Side-chain replacements in a minibinder against a Fis family regulator

The target was a putative Fis family transcriptional regulator from Amycolatopsis methanolica.

Target sequence: MIEFGRAGPQTLENLSLRVAVASEHGVGDHLVDRILAPLLAQGEFGQELVSSLDAFLAAGMNTAAAAKVLVIHPNTVRYRINQAKHLSGRKLESAQDISEVGWALRRHEWKSRARRLRDSGG

Starting binder sequence: SESESESESGSMSDEEFDKYLSIAKDESKSLSVRLDALEKLLEYLKKTNSLKQAVKVFMVYLDIALEYDDDNPEIIRIGREIIKILFKN

Predicted starting complex, target first:
Amino acid sequence: MIEFGRAGPQTLENLSLRVAVASEHGVGDHLVDRILAPLLAQGEFGQELVSSLDAFLAAGMNTAAAAKVLVIHPNTVRYRINQAKHLSGRKLESAQDISEVGWALRRHEWKSRARRLRDSGG
Amino acid sequence: SESESESESGSMSDEEFDKYLSIAKDESKSLSVRLDALEKLLEYLKKTNSLKQAVKVFMVYLDIALEYDDDNPEIIRIGREIIKILFKN
């Protein structure tokens, strides 16, 4: 009971710090597990959700701009973003959601980039 | 002219924002140049508190943070500043 009054601010500060330094402590892997795993469990559809969510955030949460990048109809982007919100439980209306989802998306992408850089020989 | 642009100190034009964002995104530029662009974007964001613009900057920042050494203190400091801006909204 008493713990409810202290959990919110400490949780936000803790998450903010972990996002800023996440690779050092493995925090990014926990965010991927909590946020992206429900999406990825949907197979190929889940991979489309992740890609669409990534393009959406990178475009500043703009459906039309994301649709141009993905080369699909804006209605498809809207549908996918709504499904991603539903499955992840993240409405993308708070700074906490945006920062944690953004980090999870980039961490998920990063492993492929880091592997390519090491494998390219240069 | 350039002095007129600088005297508009509370506001960066949308074109200037996009210019610095493009510089920060450009993997062909040195880390120093990319971080300098992020610093200019941070100065702008501190005044506007635009969530949509902060999200764009944050996603570019994350690319840099994951591409380079995670222990880099300048990268970490910039990330904390962006997070502070996000949490003001």
């Amino acid at each position: 009971m008493i713990e409810f009054g202290r959990a919110g601010p400490q949780t936000l500060e803790n998450l903010s710090l972990r996002v800023a330094v996440a690779s050092e402590h493995g925090v990014g892997d926990h965010l991927v597990d909590r946020i992206l795993a429900p999406l990825l469990a949907q197979g190929e559809f889940g991979q489309e959700l992740v890609s669409s969510l990534d393009a959406f955030l990178a475009a500043g949460m703009n459906t039309a701009a994301a649709a141009k990048v993905l080369v699909i109809h804006p209605n498809t982007v809207r549908y996918r973003i709504n499904q991603a919100k539903h499955l992840s439980g993240r409405k993308l209306e708070s700074a906490q959601d945006i920062s944690e989802v953004g980090w999870a998306l980039r961490r998920h992408e990063w492993k492929s980039r880091a592997r390519r850089l090491r494998d390219s020989g240069g | 002219s350039e002095s007129e642009s600088e005297s508009e100190s509370g506001s960066m034009s949308d074109e200037e924002f996009d210019k610095y964002l493009s510089i920060a995104k450009d993997e062909s530029k040195s880390l120093s140049v990319r971080l300098d662009a992020l610093e200019k974007l941070l100065e702008y964001l501190k005044k506007t508190n635009s969530l949509k613009q902060a999200v764009k900057v944050f996603m570019v920042y994350l690319d840099i943070a994951l591409e380079y050494d995670d222990d880099n203190p300048e990268i970490i400091r910039i990330g904390r500043e962006i997070i502070k801006i996000l949490f003001k909204n």

All structures were computed, and every outcome is a prediction drawn from their interfaces, not a measurement.

The first variant combined K56→D and D71→H and was predicted to diminish binding sharply. Binder K56, in helix 4, had rested against target A59 and G60, while loop residue D71 lay near the like-charged target E24. Removing that repulsion might have helped, but the variant could not be placed reliably on the target, and the starting design remained the parent sequence.

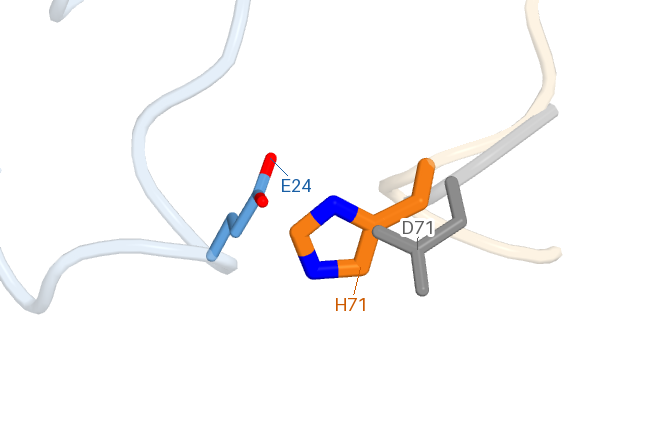
D71→H near target E24, with the variant laid onto the parent's pose; old side chains are gray, new ones orange and target residues blue. Each close-up shows one of several predicted models, with close polar atoms joined by dashes; some don't hold up in repeat predictions, and the text doesn't count them.

The loop replacement E27→D came out level with the parent sequence in the prediction and was not retained. The shorter acid lost the salt bridge to target R113 and the binder shifted, suggesting that this bridge was dispensable.

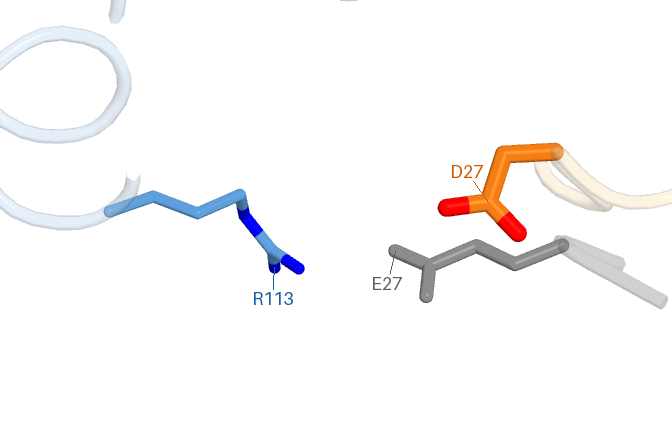
E27→D and target R113.

E27→K, at the same position, was expected to give a much weaker binder. Lysine put a positive charge beside target R113, and binder L66 lost its packing against target W103. Since losing the bridge alone had been tolerated, repulsion was the likely cause.

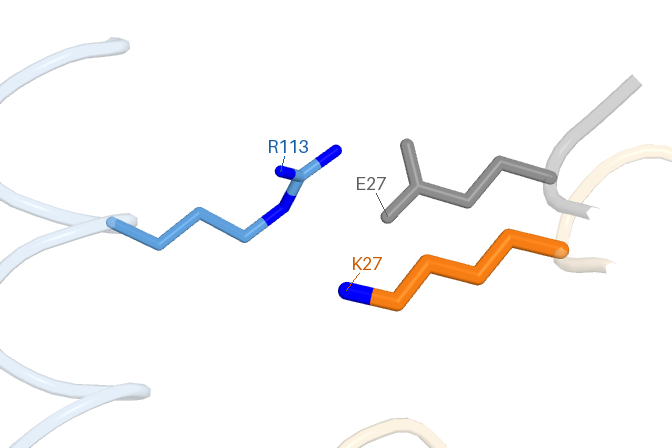
E27→K beside target R113.

The variant with L51→W and D71→S came out behind in the prediction. In helix 4, L51 had only grazed target I98, whereas tryptophan lay against both target M61 and I98. Serine removed the negative charge near target E24. Both changes looked helpful locally, so the contacts left the decline unexplained.

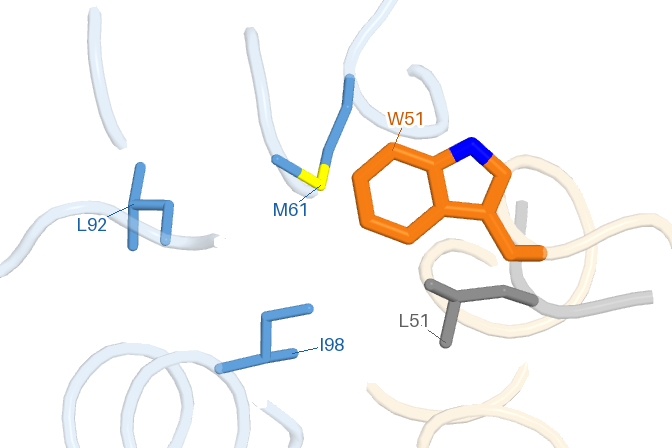
L51→W with target M61, L92 and I98.

K84→A, in helix 5, was predicted to boost binding, and this variant became the parent sequence. Neither side chain made lasting contact with the target. Alanine favors helices, and the replacement removed a charge, but any such indirect benefit remained conjecture.

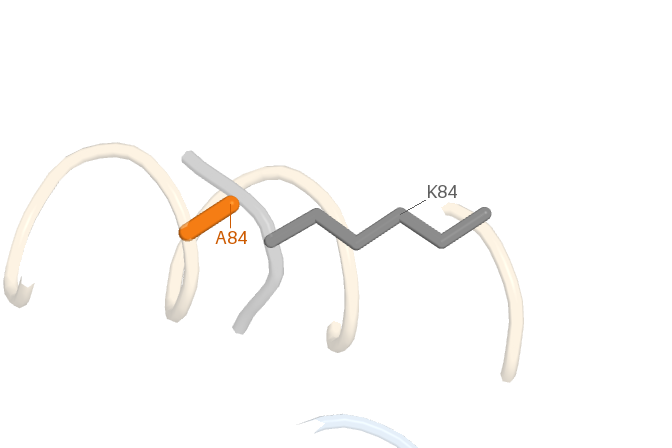
K84→A, with no target residue close enough to be drawn.

Together, V55→N, E67→R and F87→Y were expected to make a far weaker binder, and no dependable arrangement of the complex emerged. Binder V55 had sat among target L57, G60, M61 and I98, E67 had brushed target W110, and F87 had met target A95 and Q96. Polar asparagine in the largely hydrophobic site around V55 was a plausible liability, although it was not tested alone.

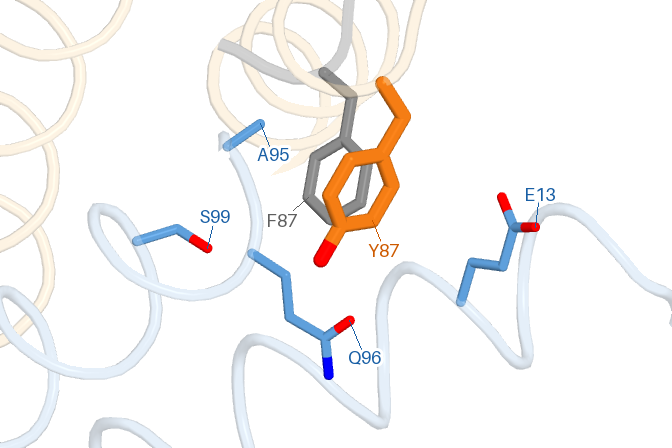
F87→Y with target E13, A95, Q96 and S99.

A variant carrying E16→K, I83→V and N89→Q was predicted to diminish binding. Binder positions 16 and 89 stayed clear of the target. In helix 5, valine packed against target L12, where I83 had only skimmed target S99. Elsewhere, binder D63 lost its packing against target R106, which may have outweighed the new contact.

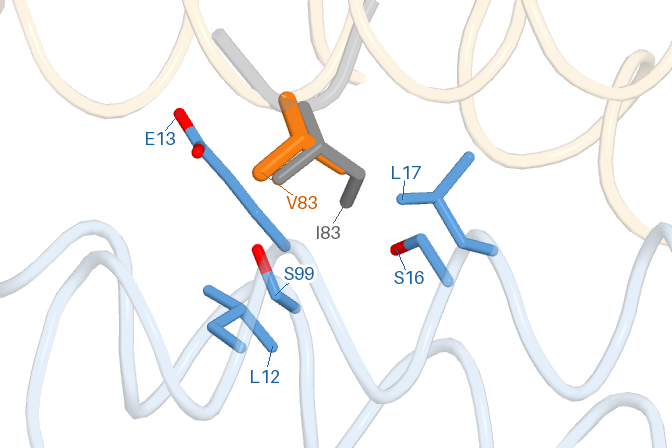
I83→V with target L12, E13, S16, L17 and S99.

The combination of E27→K, K52→W and D70→Q came out far behind in the prediction. Despite its bulk, W52 made only glancing contact with target G60, M61 and N62, little more than lysine had, and Q70 just reached target S23. Binder K27 again faced target R113, a pairing that could have accounted for the loss by itself.

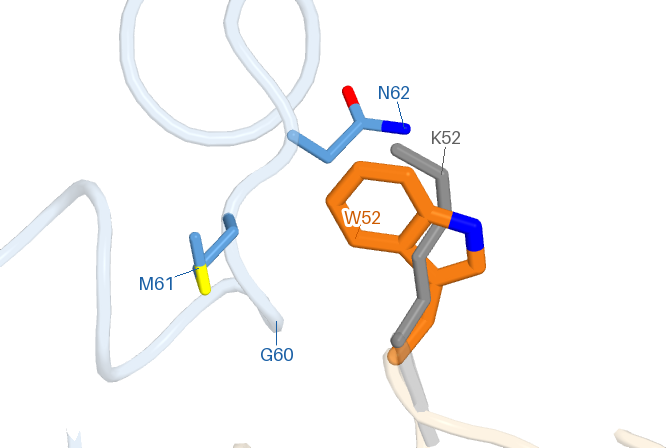
K52→W beside target G60, M61 and N62.

With K56→L, L66→R and R80→Y, predicted binding fell steeply and the binder's placement became uncertain. Binder K56 had lain against target A59 and G60, and R80 had no regular partner. L66, in helix 4, had nestled among target W103, R106, R107 and W110. An arginine there would exchange hydrophobic packing for a positive charge beside the target's arginines, making it the likeliest culprit.

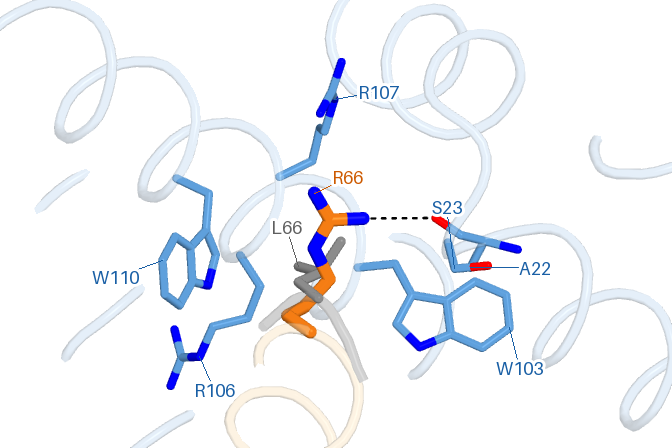
L66→R with target W103, R106, R107 and W110.

The conservative helix 5 pair R80→K and L86→I was expected to yield a weaker binder. Lysine gained contact with target S16, and isoleucine packed against target A95 and I98, where leucine had only brushed A95. However, binder D63 again lost its packing against target R106, hinting that gains along helix 5 did not compensate for loosening helix 4.

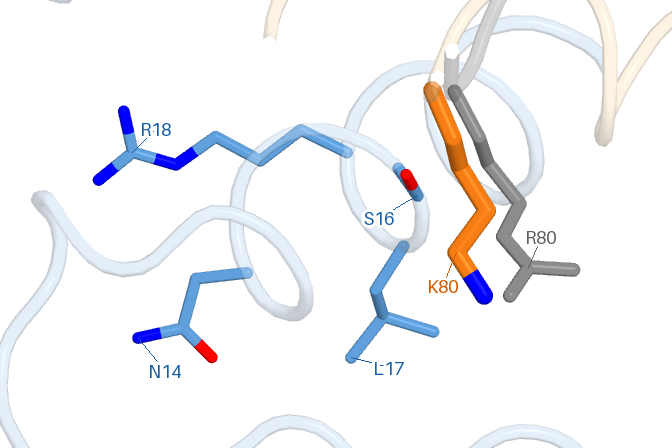
R80→K with target N14, S16, L17 and R18.

M59→T, L66→M and D70→F together were predicted to diminish binding greatly, leaving no trustworthy model of the complex. Binder M59 had spanned target L57, A58, G102 and R106, with a backbone hydrogen bond to R106, and short, branched threonine probably could not cover that surface. The variant also altered the L66 contact with target W103 and W110 and added an aromatic ring at a loop position that had been free of the target, so the cause was unresolved.

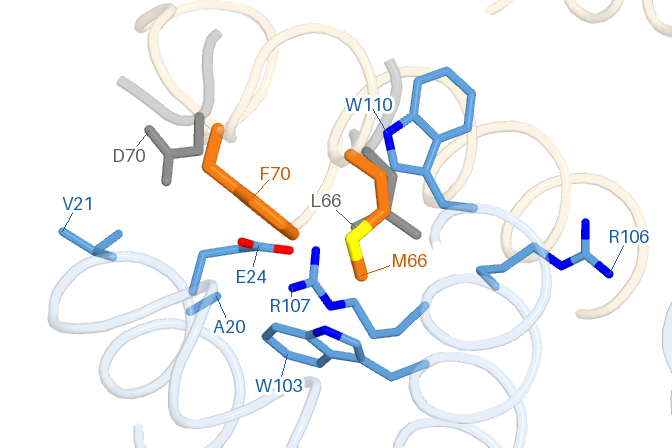
L66→M and D70→F with target A20, V21, E24, W103, R106, R107 and W110.

The variant with D63→E and L66→I came out behind the parent sequence in the prediction. Glutamate preserved both the packing and the salt bridge with target R106. Isoleucine still met target W103, R106 and W110 but no longer reached R107, suggesting that side-chain shape mattered here as well as hydrophobicity.

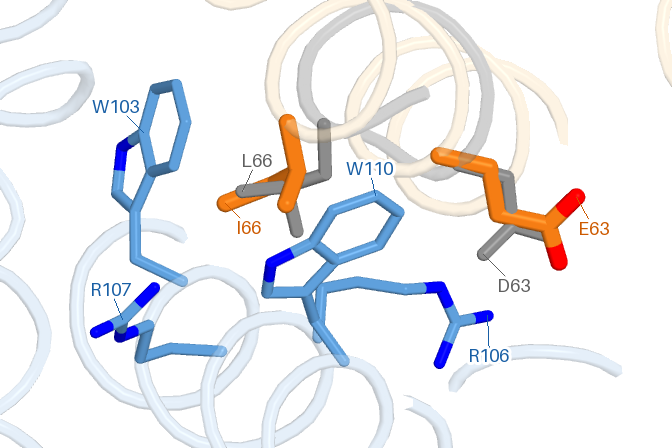
L66→I and D63→E with target W103, R106, R107 and W110.

A much weaker binder was expected from E27→Q, K56→L and I83→V. Glutamine gave up the salt bridge to target R113, leucine kept the contacts with target A59 and G60, and valine lay against target S16 instead of skimming S99. Binder M59 lost its backbone hydrogen bond to target R106, and D63 its packing against that residue. This disturbance may have driven the decline, but could not be traced to one replacement.

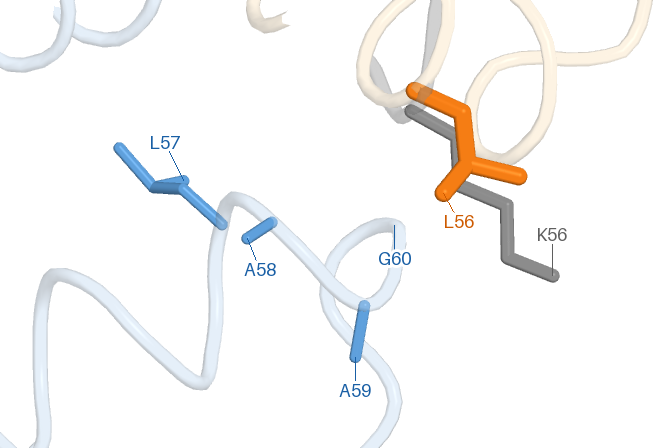
K56→L with target L57, A58, A59 and G60.

K52→S with I76→V was predicted to boost binding, and the pair was carried into the parent sequence. In helix 4, K52 had made only passing contact with the target loop at G60 and M61, whereas serine packed against G60 and hydrogen-bonded to its backbone. Binder position 76 had no persistent contact before or after. The new bond was the more likely source of the gain, since a small hydroxyl side chain suits the accessible backbone of a glycine.

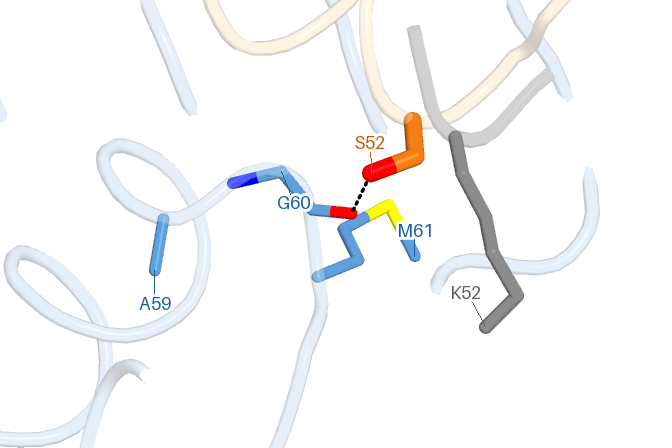
K52→S beside target A59, G60 and M61.

The variant combining K56→M, L62→E and I83→V came out well behind in the prediction, without a reliable binding arrangement. Binder K56 had contacted target A59 and G60, while I83 by then made no consistent contact. L62, in helix 4, had covered target G102, W103 and R106. Burying a carboxylate against glycine and tryptophan was probably costly, even with an arginine nearby.

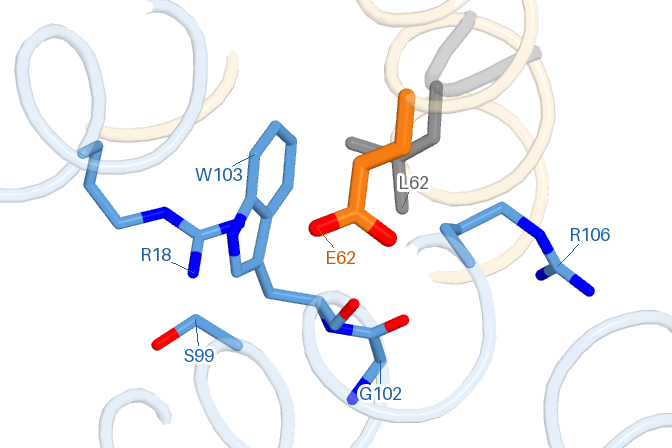
L62→E with target R18, S99, G102, W103 and R106.

K56→N, L66→D and G79→V were likewise expected to produce a far weaker binder, whose position on the target was unresolved. Binder G79 had not engaged the target, and K56 had lain beside target A59 and G60. Aspartate at position 66 could in principle pair with target R106 or R107, but it lacked the nonpolar surface that leucine had offered to target W103 and W110, a plausible reason for the loss.

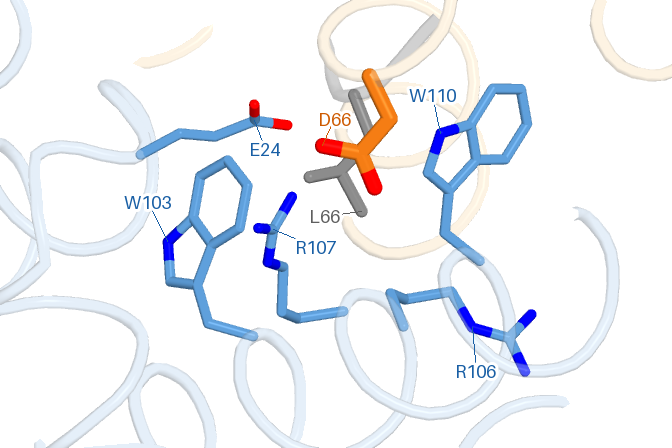
L66→D, with the variant laid onto the parent's pose, near target E24, W103, R106, R107 and W110.

The set E27→D, L62→W and D69→W was predicted to diminish binding. The salt bridge to target R113 disappeared, and W62 kept contact with target W103 and R106 but lost G102. The binder shifted, with W69 newly lying against target V21, S23 and E24, and E67 hydrogen-bonding to target W110. Tryptophan may have been too large to sit close to G102, although E27→D alone had also moved the binder.

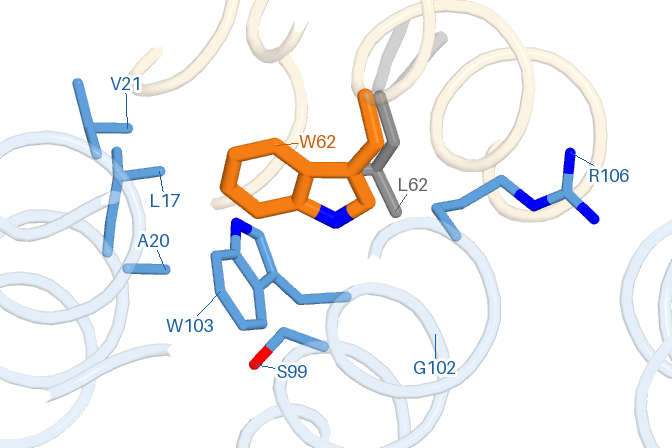
L62→W with target A20, V21, S99, G102, W103 and R106.

The variant with K56→Q, L62→I and D71→R came out ahead in the prediction and was adopted. Glutamine retained the contacts with target A59 and G60, and isoleucine those with target G102, W103 and R106. Position 71 had no lasting partner before or after, while binder R80 gained a hydrogen bond to target S16. A subtle adjustment of fit was possible, but no single replacement could be credited.

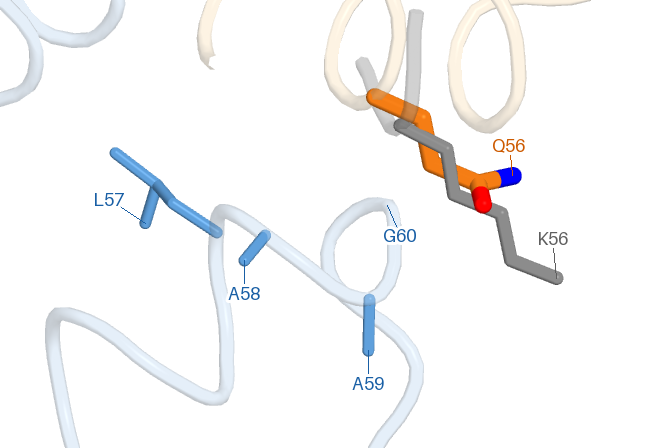
K56→Q with target L57, A58, A59 and G60.

This variant was the best overall and was expected to be a much stronger binder than the starting design, with a confidently modelled interface. It carried K52→S, K56→Q, L62→I, D71→R, I76→V and K84→A.

Final binder sequence: SESESESESGSMSDEEFDKYLSIAKDESKSLSVRLDALEKLLEYLKKTNSLSQAVQVFMVYIDIALEYDDRNPEIVRIGREIIAILFKN

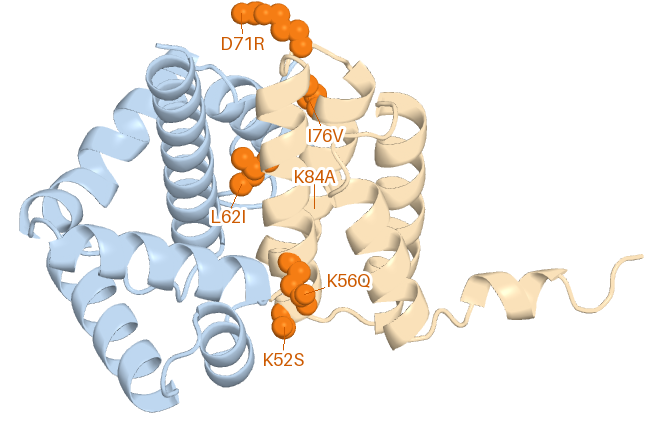
The final complex, with the target pale blue, the binder pale orange and side chains that differ from the start as orange spheres.

Overall, the predictions favored a hydrophobic face on binder helix 4: V55 against target L57, M61 and I98, F58 against S99, M59 reaching from L57 to R106, leucine or isoleucine at position 62 over G102 and W103, and L66 between W103 and W110. Around this face, the best design used a small hydrogen-bond donor at position 52 for the target G60 backbone, glutamine at 56, and an acid at 63 paired with target R106. In helix 5, R80 hydrogen-bonded to target S16, while I83 and F87 covered target L15.

The predictions argued most directly against a positive charge at binder position 27, facing target R113. They also disfavored variants with polar or charged residues at 55, 62 or 66, a short side chain at 59 or a bulky one at 62, though these were only tested in combination. Added contacts at the margins brought no predicted gain when packing against target R106 or G102 was lost.